The target was an alpha/beta hydrolase from Actinomadura, possibly a single domain of the protein.

Target sequence: MSRLRLFRHTVPLMLVAAMVAVAPPARAGTNVHEGSIDGAPYRVEVPSHWNGTLLLWSHGAYSLEFPAPSEIALTNHPATKQWLLDHGYALAASQYRTARGWGVVESGLKDQIGLLDWFTANIGKPRRTISAGASAGGLVAALCVRLRWDTRG

Starting minibinder, 66 residues: VERIPISLNIVVEIDEEKNRVVIRNKDDGVVEVGDLDDDDVVFVVRDDDDGGAIFVVVVVLDDDDD

Computed backbone of the complex, before any changes:
Amino acid sequence: MSRLRLFRHTVPLMLVAAMVAVAPPARAGTNVHEGSIDGAPYRVEVPSHWNGTLLLWSHGAYSLEFPAPSEIALTNHPATKQWLLDHGYALAASQYRTARGWGVVESGLKDQIGLLDWFTANIGKPRRTISAGASAGGLVAALCVRLRWDTRG
Amino acid sequence: VERIPISLNIVVEIDEEKNRVVIRNKDDGVVEVGDLDDDDVVFVVRDDDDGGAIFVVVVVLDDDDD
């Protein structure tokens, strides 16, 4: 209808775009998205020729013996990450907002659901979602997609 | 057949023609088998790495084209 209504919705988007400044150099053919959702840092990497499948990775509990990595882990292993990106798979993971004693499960559940919502709104609805996680992150992986997926049918 | 590595040892194999999901472990072969259309299938797979055994959970969900 009127193009005048469009300008009201674009002003906030311009401010968000100005906040997209600093990402490490992306691998060729990959779009990197970093930020936070409700205080939970996240990372998303989308190949330029995305095949429609998303891998949602849920990390387990970090500790002094198993510290959080400097880059948010998108897979169980860096070699697996590169193979997936090279073959068109998108990857997403939240680092979860909690530093408290509730552990990774409660925070991870909310934060991974929020990340899936972000991905759908900003990248696109995946044709296939593979949710995977290790240790306590496995419970997050199972529950977050079950709860979100069940609301659809 | 589509093969999707989850870790160094765990691969999700999806065969859309046969409507089948297979979880393979590099050391153990086929670990789990399920139907691709089943929205309630959760695969719990043991992944042995050099730091000790961990359990990896895998859920495969297809978008419904409704």

The site centred on a target strand running from R128 to A134. In the starting design, binder F55, V57, V59 and L61 formed backbone hydrogen bonds with target S135, G133, S131 and T129, respectively. Target A142, V145, R146 and W149 lined a helical surface on one side, while on the other the binder's N-terminal segment met target N76, H77, T80, W83, L84 and Y89.

Nothing was measured; all structures and outcomes were computed predictions. Each mutant was compared with the baseline, the best design up to that point, and substitutions always refer to the binder.

## I6Y and I54N

Binder I6, in a loop, lay loosely against a largely hydrophobic patch including target L55, W57, I130 and A132, and binder I54 grazed target N76 and A134. The predicted interaction suffered severely, and the mutant could not be placed reliably. Tyrosine may have been too bulky, but its effect was not separated from that of I54N.

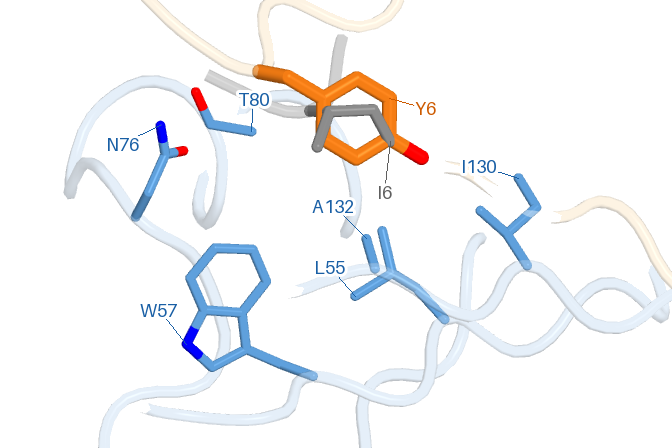
I6Y is shown with target L55, W57, I130 and A132, with the old side chain gray, the new one orange and target residues blue. Each close-up shows one of several predicted models, with close polar atoms joined by dashes; a bond that most other predictions lack is treated as absent in the text.

## I6G

This substitution removed the side chain that binder I6 pointed toward the same patch. Given I6G, the expected binding was greatly diminished, again without a dependable binding mode. Despite its light contacts, isoleucine probably covered hydrophobic surface or restrained the loop in a way that flexible glycine could not.

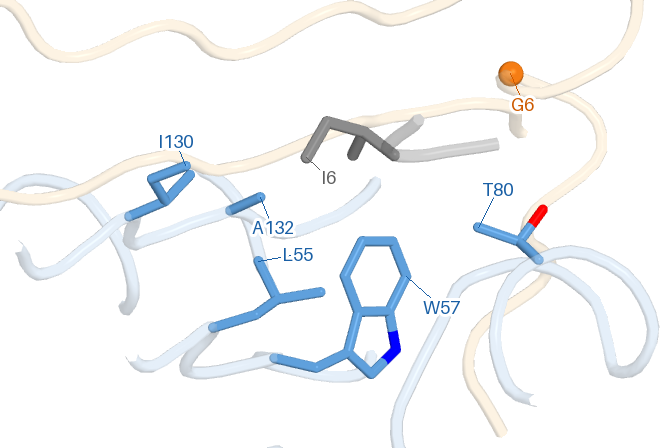
I6G is overlaid on the earlier design's pose, beside target L55, W57, I130 and A132.

## S7Q and D40Y

In the binder's loops, S7 rested against target N76 and D40 formed a salt bridge with target R146. Introducing both substitutions gave looser predicted binding and left the binder's placement uncertain. Loss of the charge pair or crowding by either larger side chain could have been responsible.

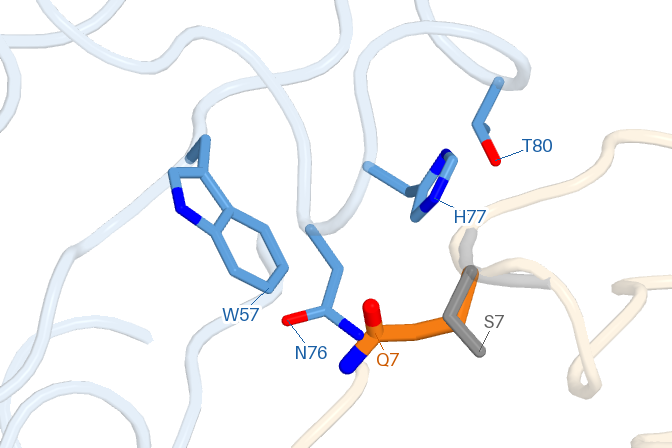
S7Q is overlaid on the earlier design's pose, near target W57, N76, H77 and T80.

## D50G and L61N

Binder loop residue D50 had no consistent partner, whereas L61 paired with the backbone of target T129 and leaned on target V145 and W149. Binding was predicted to be essentially unchanged from the baseline. N61 only brushed target R127 and R128, binder V57 lost its bond to target G133, and the bond to target S135 passed from binder F55 to I54. The strand appeared to have slipped, with new contacts from F55 to target W57 and N76 perhaps offsetting the losses.

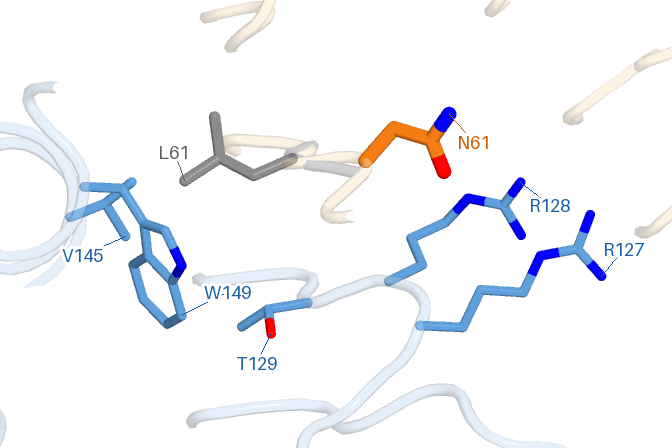
L61N is shown with target R127, R128, T129, V145 and W149.

## I54V and V60R

On the binder's pairing strand, I54 lay near target N76 and A134, and V60 contacted target R128 and I130. The computed effect was to leave binding about as it was. V54 bonded to the backbone of target S135, while R60 took over L61's role at target T129, V145 and W149. This suggested a slide of one residue, with the aliphatic stem of arginine standing in for leucine.

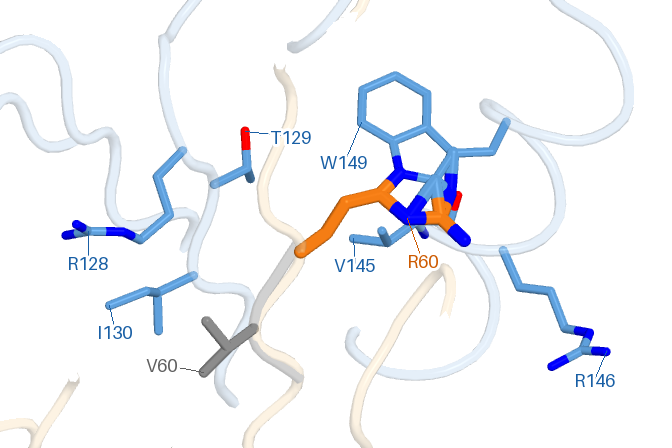
V60R is shown with target R128, T129, I130, V145 and W149.

## L61W

Binder L61 sat against target V145 and W149. With L61W, modelled binding held steady. Tryptophan kept the backbone bond to target T129 and touched target L116, S131, V145 and R148, but no longer W149, and binder V59 lost contact with target A142. The larger ring seemed to exchange one set of contacts for another.

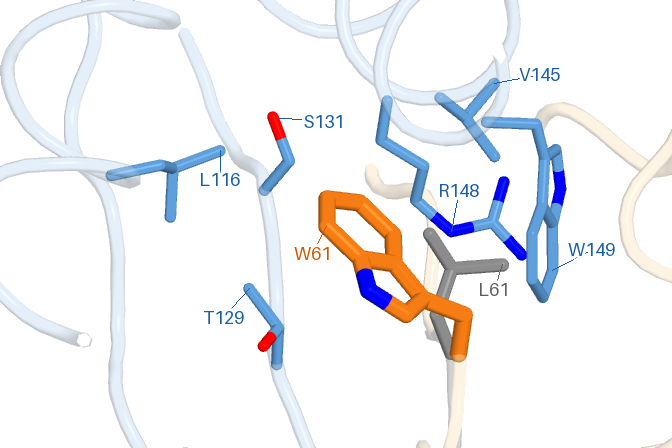
L61W is shown among target L116, T129, V145, R148 and W149.

## D40E

Binder D40 was paired with the positive charge of target R146. The predicted interaction was largely unaffected by D40E. Glutamate preserved the salt bridge and also lay against the arginine, suggesting that either length of acidic side chain fitted.

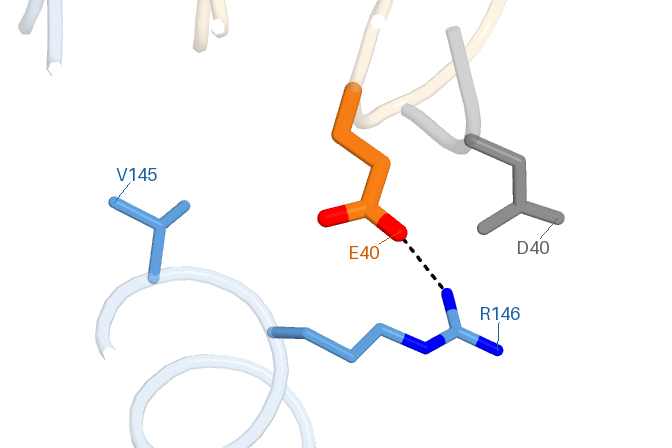
D40E is shown beside target V145 and R146.

## L8I

Binder loop residue L8 rested against target H77. Given L8I, the expected binding was practically unaltered. Isoleucine made the same contact, which apparently did not depend on where the side chain branched.

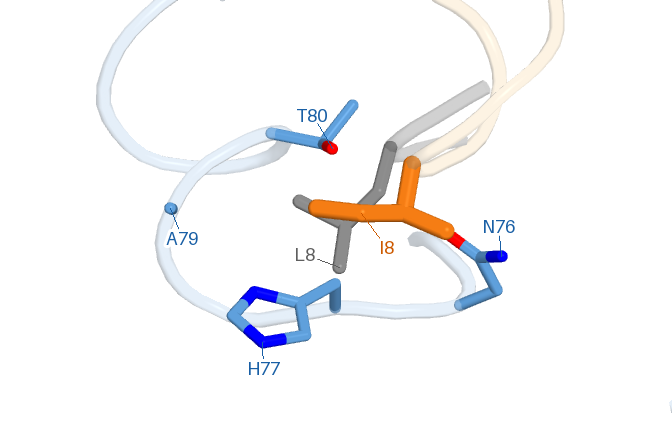
L8I is shown with target N76, H77, A79 and T80.

## I4L and V58I

Binder I4, in the first strand, contacted target Y89 and I130, while binder V58 skimmed target I130, S131 and A132. Introducing the pair gave steady predicted binding. L4 additionally reached target L84, I58 remained peripheral, and binder E2 lost its hold on target Y89. These small changes may have cancelled, and the starting design remained the baseline.

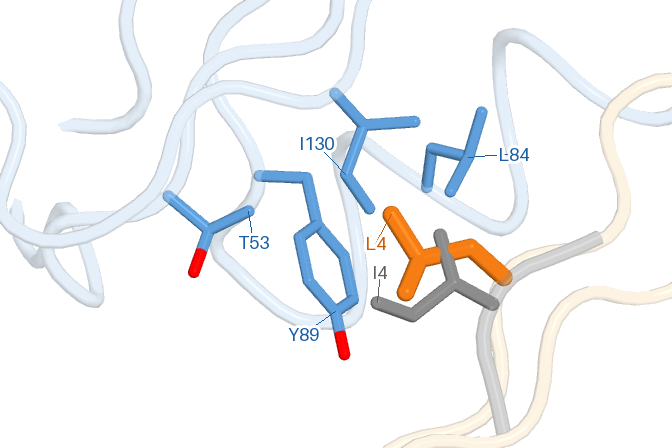
I4L is shown with target T53, L84, Y89 and I130.

## V57I and L61D

Binder V57 bonded to target G133 and covered G138, and binder L61 bonded to target T129 beside V145 and W149. Binding was predicted to improve, and this mutant became the baseline.

D61 formed a salt bridge with target R128, while I57 kept only light contacts with target I130 to A132. Binder I54 replaced F55 opposite target S135, and binder V59 left target S131 and A142, consistent with a shift of one residue in strand register. Binder I6 also settled against target A132, and binder D50 hydrogen-bonded to target N76. Because side chains alternate along a strand, such a shift would turn position 61 from the hydrophobic helix toward the arginine. Similar slips had earlier brought no gain, so the new charge pair was a plausible contributor, although neither substitution was tested alone.

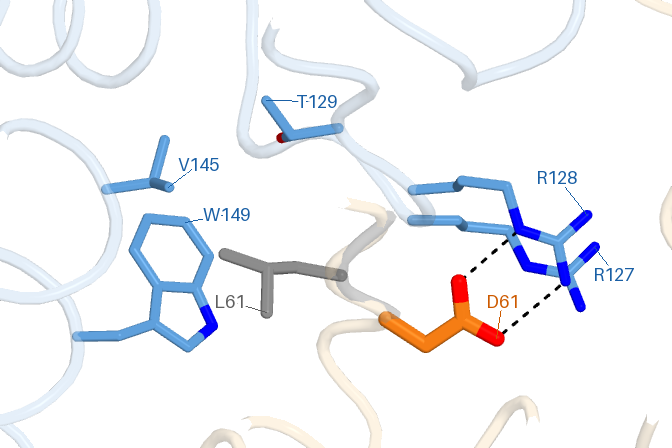
L61D is shown with target R127, R128, T129, V145 and W149.

## V1G

The binder's N-terminal V1 made no lasting contact with the target. The computed effect of V1G was to strengthen binding, and it was carried forward. Glycine had no partner either, but neighbouring E2 traded its hydrogen bond to target Y89 for one to target T53 and gained a salt bridge with target R127. Binder D50 lost its bond to target N76. A freer terminus may have let E2 reposition, though the contacts did not clearly explain the gain.

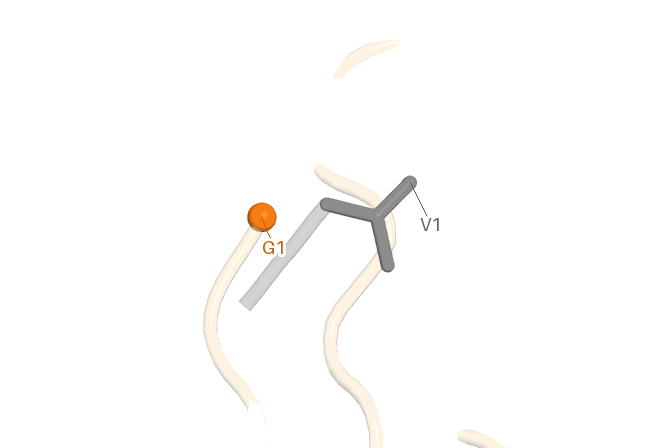
V1G is shown with no target residue near enough to draw.

## D50K

Binder D50 had no stable target contact in this baseline. With D50K, predicted binding stayed level. Lysine only grazed target N76, so the loop position was probably too exposed for its charge to matter.

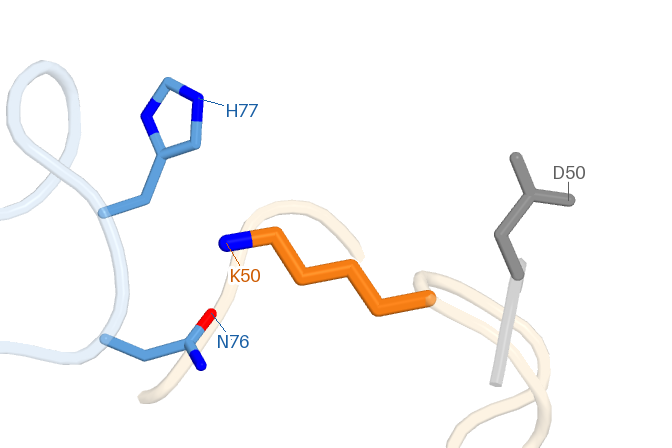
D50K is shown near target N76 and H77.

## F55Y and V59T

In the shifted strand, binder F55 lay against target W57, N76 and A134, and binder V59 against target R128 and I130. The modelled interaction was little affected. Y55 kept the ring contacts and added a hydrogen bond to target N76, while T59 retained only target I130. The backbone of binder R3 also bonded to target Y89. The added bonds may have gained little over bonds to water.

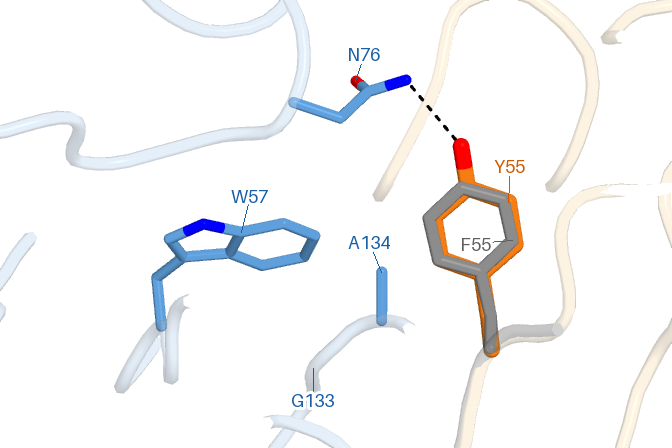
F55Y is shown with target W57, N76, G133 and A134.

## P5V and V42A

Binder P5 nestled against T80, W83 and L84 of a target helix, and binder strand residue V42 lightly touched target A142. Introducing these substitutions loosened predicted binding. V5 no longer reached target L84, and A42 stayed marginal, although binder R3 and D50 gained hydrogen bonds to target Y89 and N76, respectively. The cost could have come from losing proline's fit and rigidity, or from weaker packing around the smaller alanine.

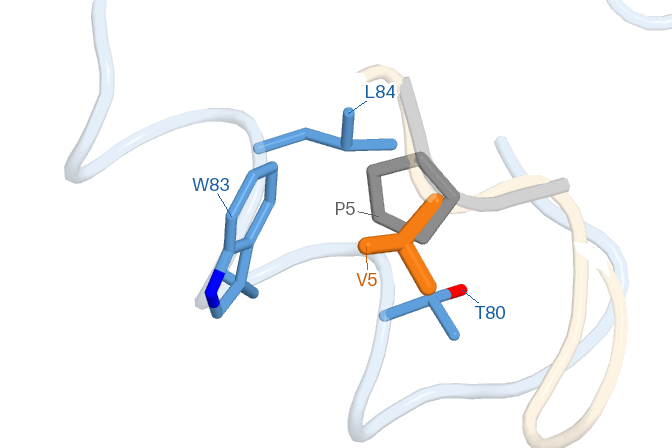
P5V is shown against target T80, W83 and L84.

## D40N and V58A

Binder D40 formed the salt bridge with target R146, and binder V58 now paired with target S131 and contacted target A142. Binding was predicted to be about the same as the baseline. N40 hydrogen-bonded to the arginine, and A58 kept its backbone bond while touching target V145 instead. A neutral polar partner therefore seemed adequate for target R146.

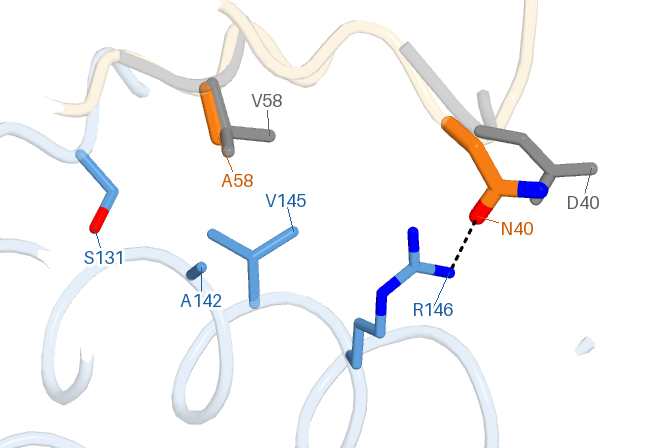
V58A and D40N are shown with target S131, A142, V145 and R146.

## D39P and V56T

Binder loop residue D39 had no regular partner, while binder V56 bonded to the backbone of target G133 and covered target G138. With both substitutions, predicted binding improved, and both were kept. P39 lay against target W149 and made a hydrogen bond through its backbone to target R146, whereas T56 reproduced valine's contacts. Binder E2 returned its hydrogen bond to target Y89, giving up target T53 and R127. Proline's ring suits an aromatic surface and may have steadied the loop, but its contribution was not isolated.

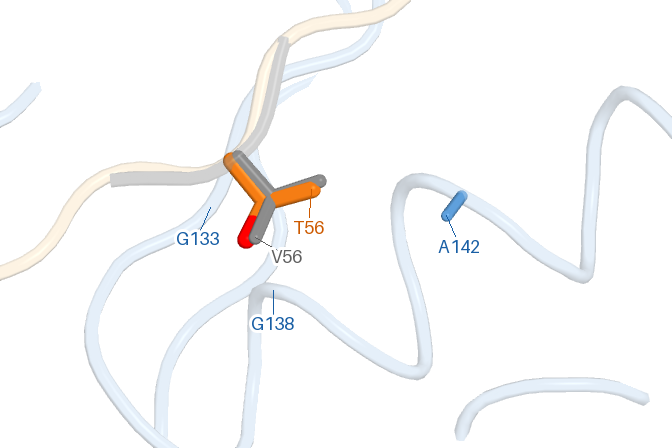
V56T is shown with target G133, G138 and A142.

## Resulting design and target preferences

The best design carried V1G, D39P, V56T, V57I and L61D. It was predicted to bind far better than the start, with a confidently modelled interface.

Final sequence: GERIPISLNIVVEIDEEKNRVVIRNKDDGVVEVGDLDDPDVVFVVRDDDDGGAIFTIVVVDDDDDD

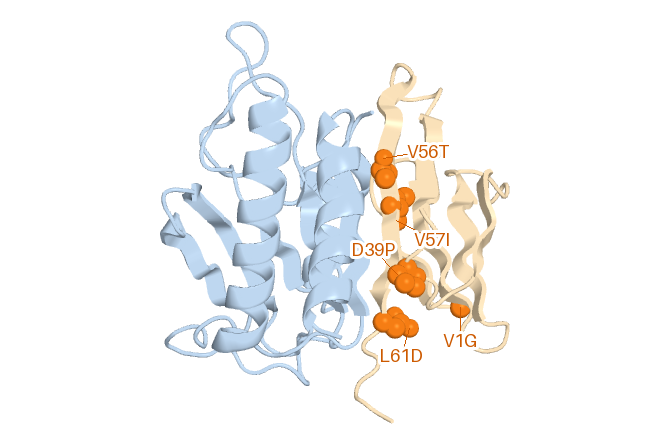
The whole final complex is shown with the target pale blue, the binder pale orange and side chains that differ from the start as orange spheres.

The predictions favored a binder strand whose positions 54, 56, 58 and 60 paired through the backbone with target S135, G133, S131 and T129. Compact side chains at binder 56, 58 and 60 suited the helical surface from target G138 to W149. On the opposite face, an aromatic ring at binder 55 met target W57, and valine or threonine at binder 59 met target I130. Acidic residues at binder 2, 16, 61 and 62 complemented target K125, R127 and R128.

Around that strand, the favored design had glycine at position 1, aliphatic residues at 4 and 8, isoleucine at 6, and prolines at 5 and 39 against target W83 and W149. Binder 40 accepted an acid or an amide facing target R146. The predictions argued most directly against glycine at position 6, and also against the combinations I6Y with I54N, S7Q with D40Y, and P5V with V42A.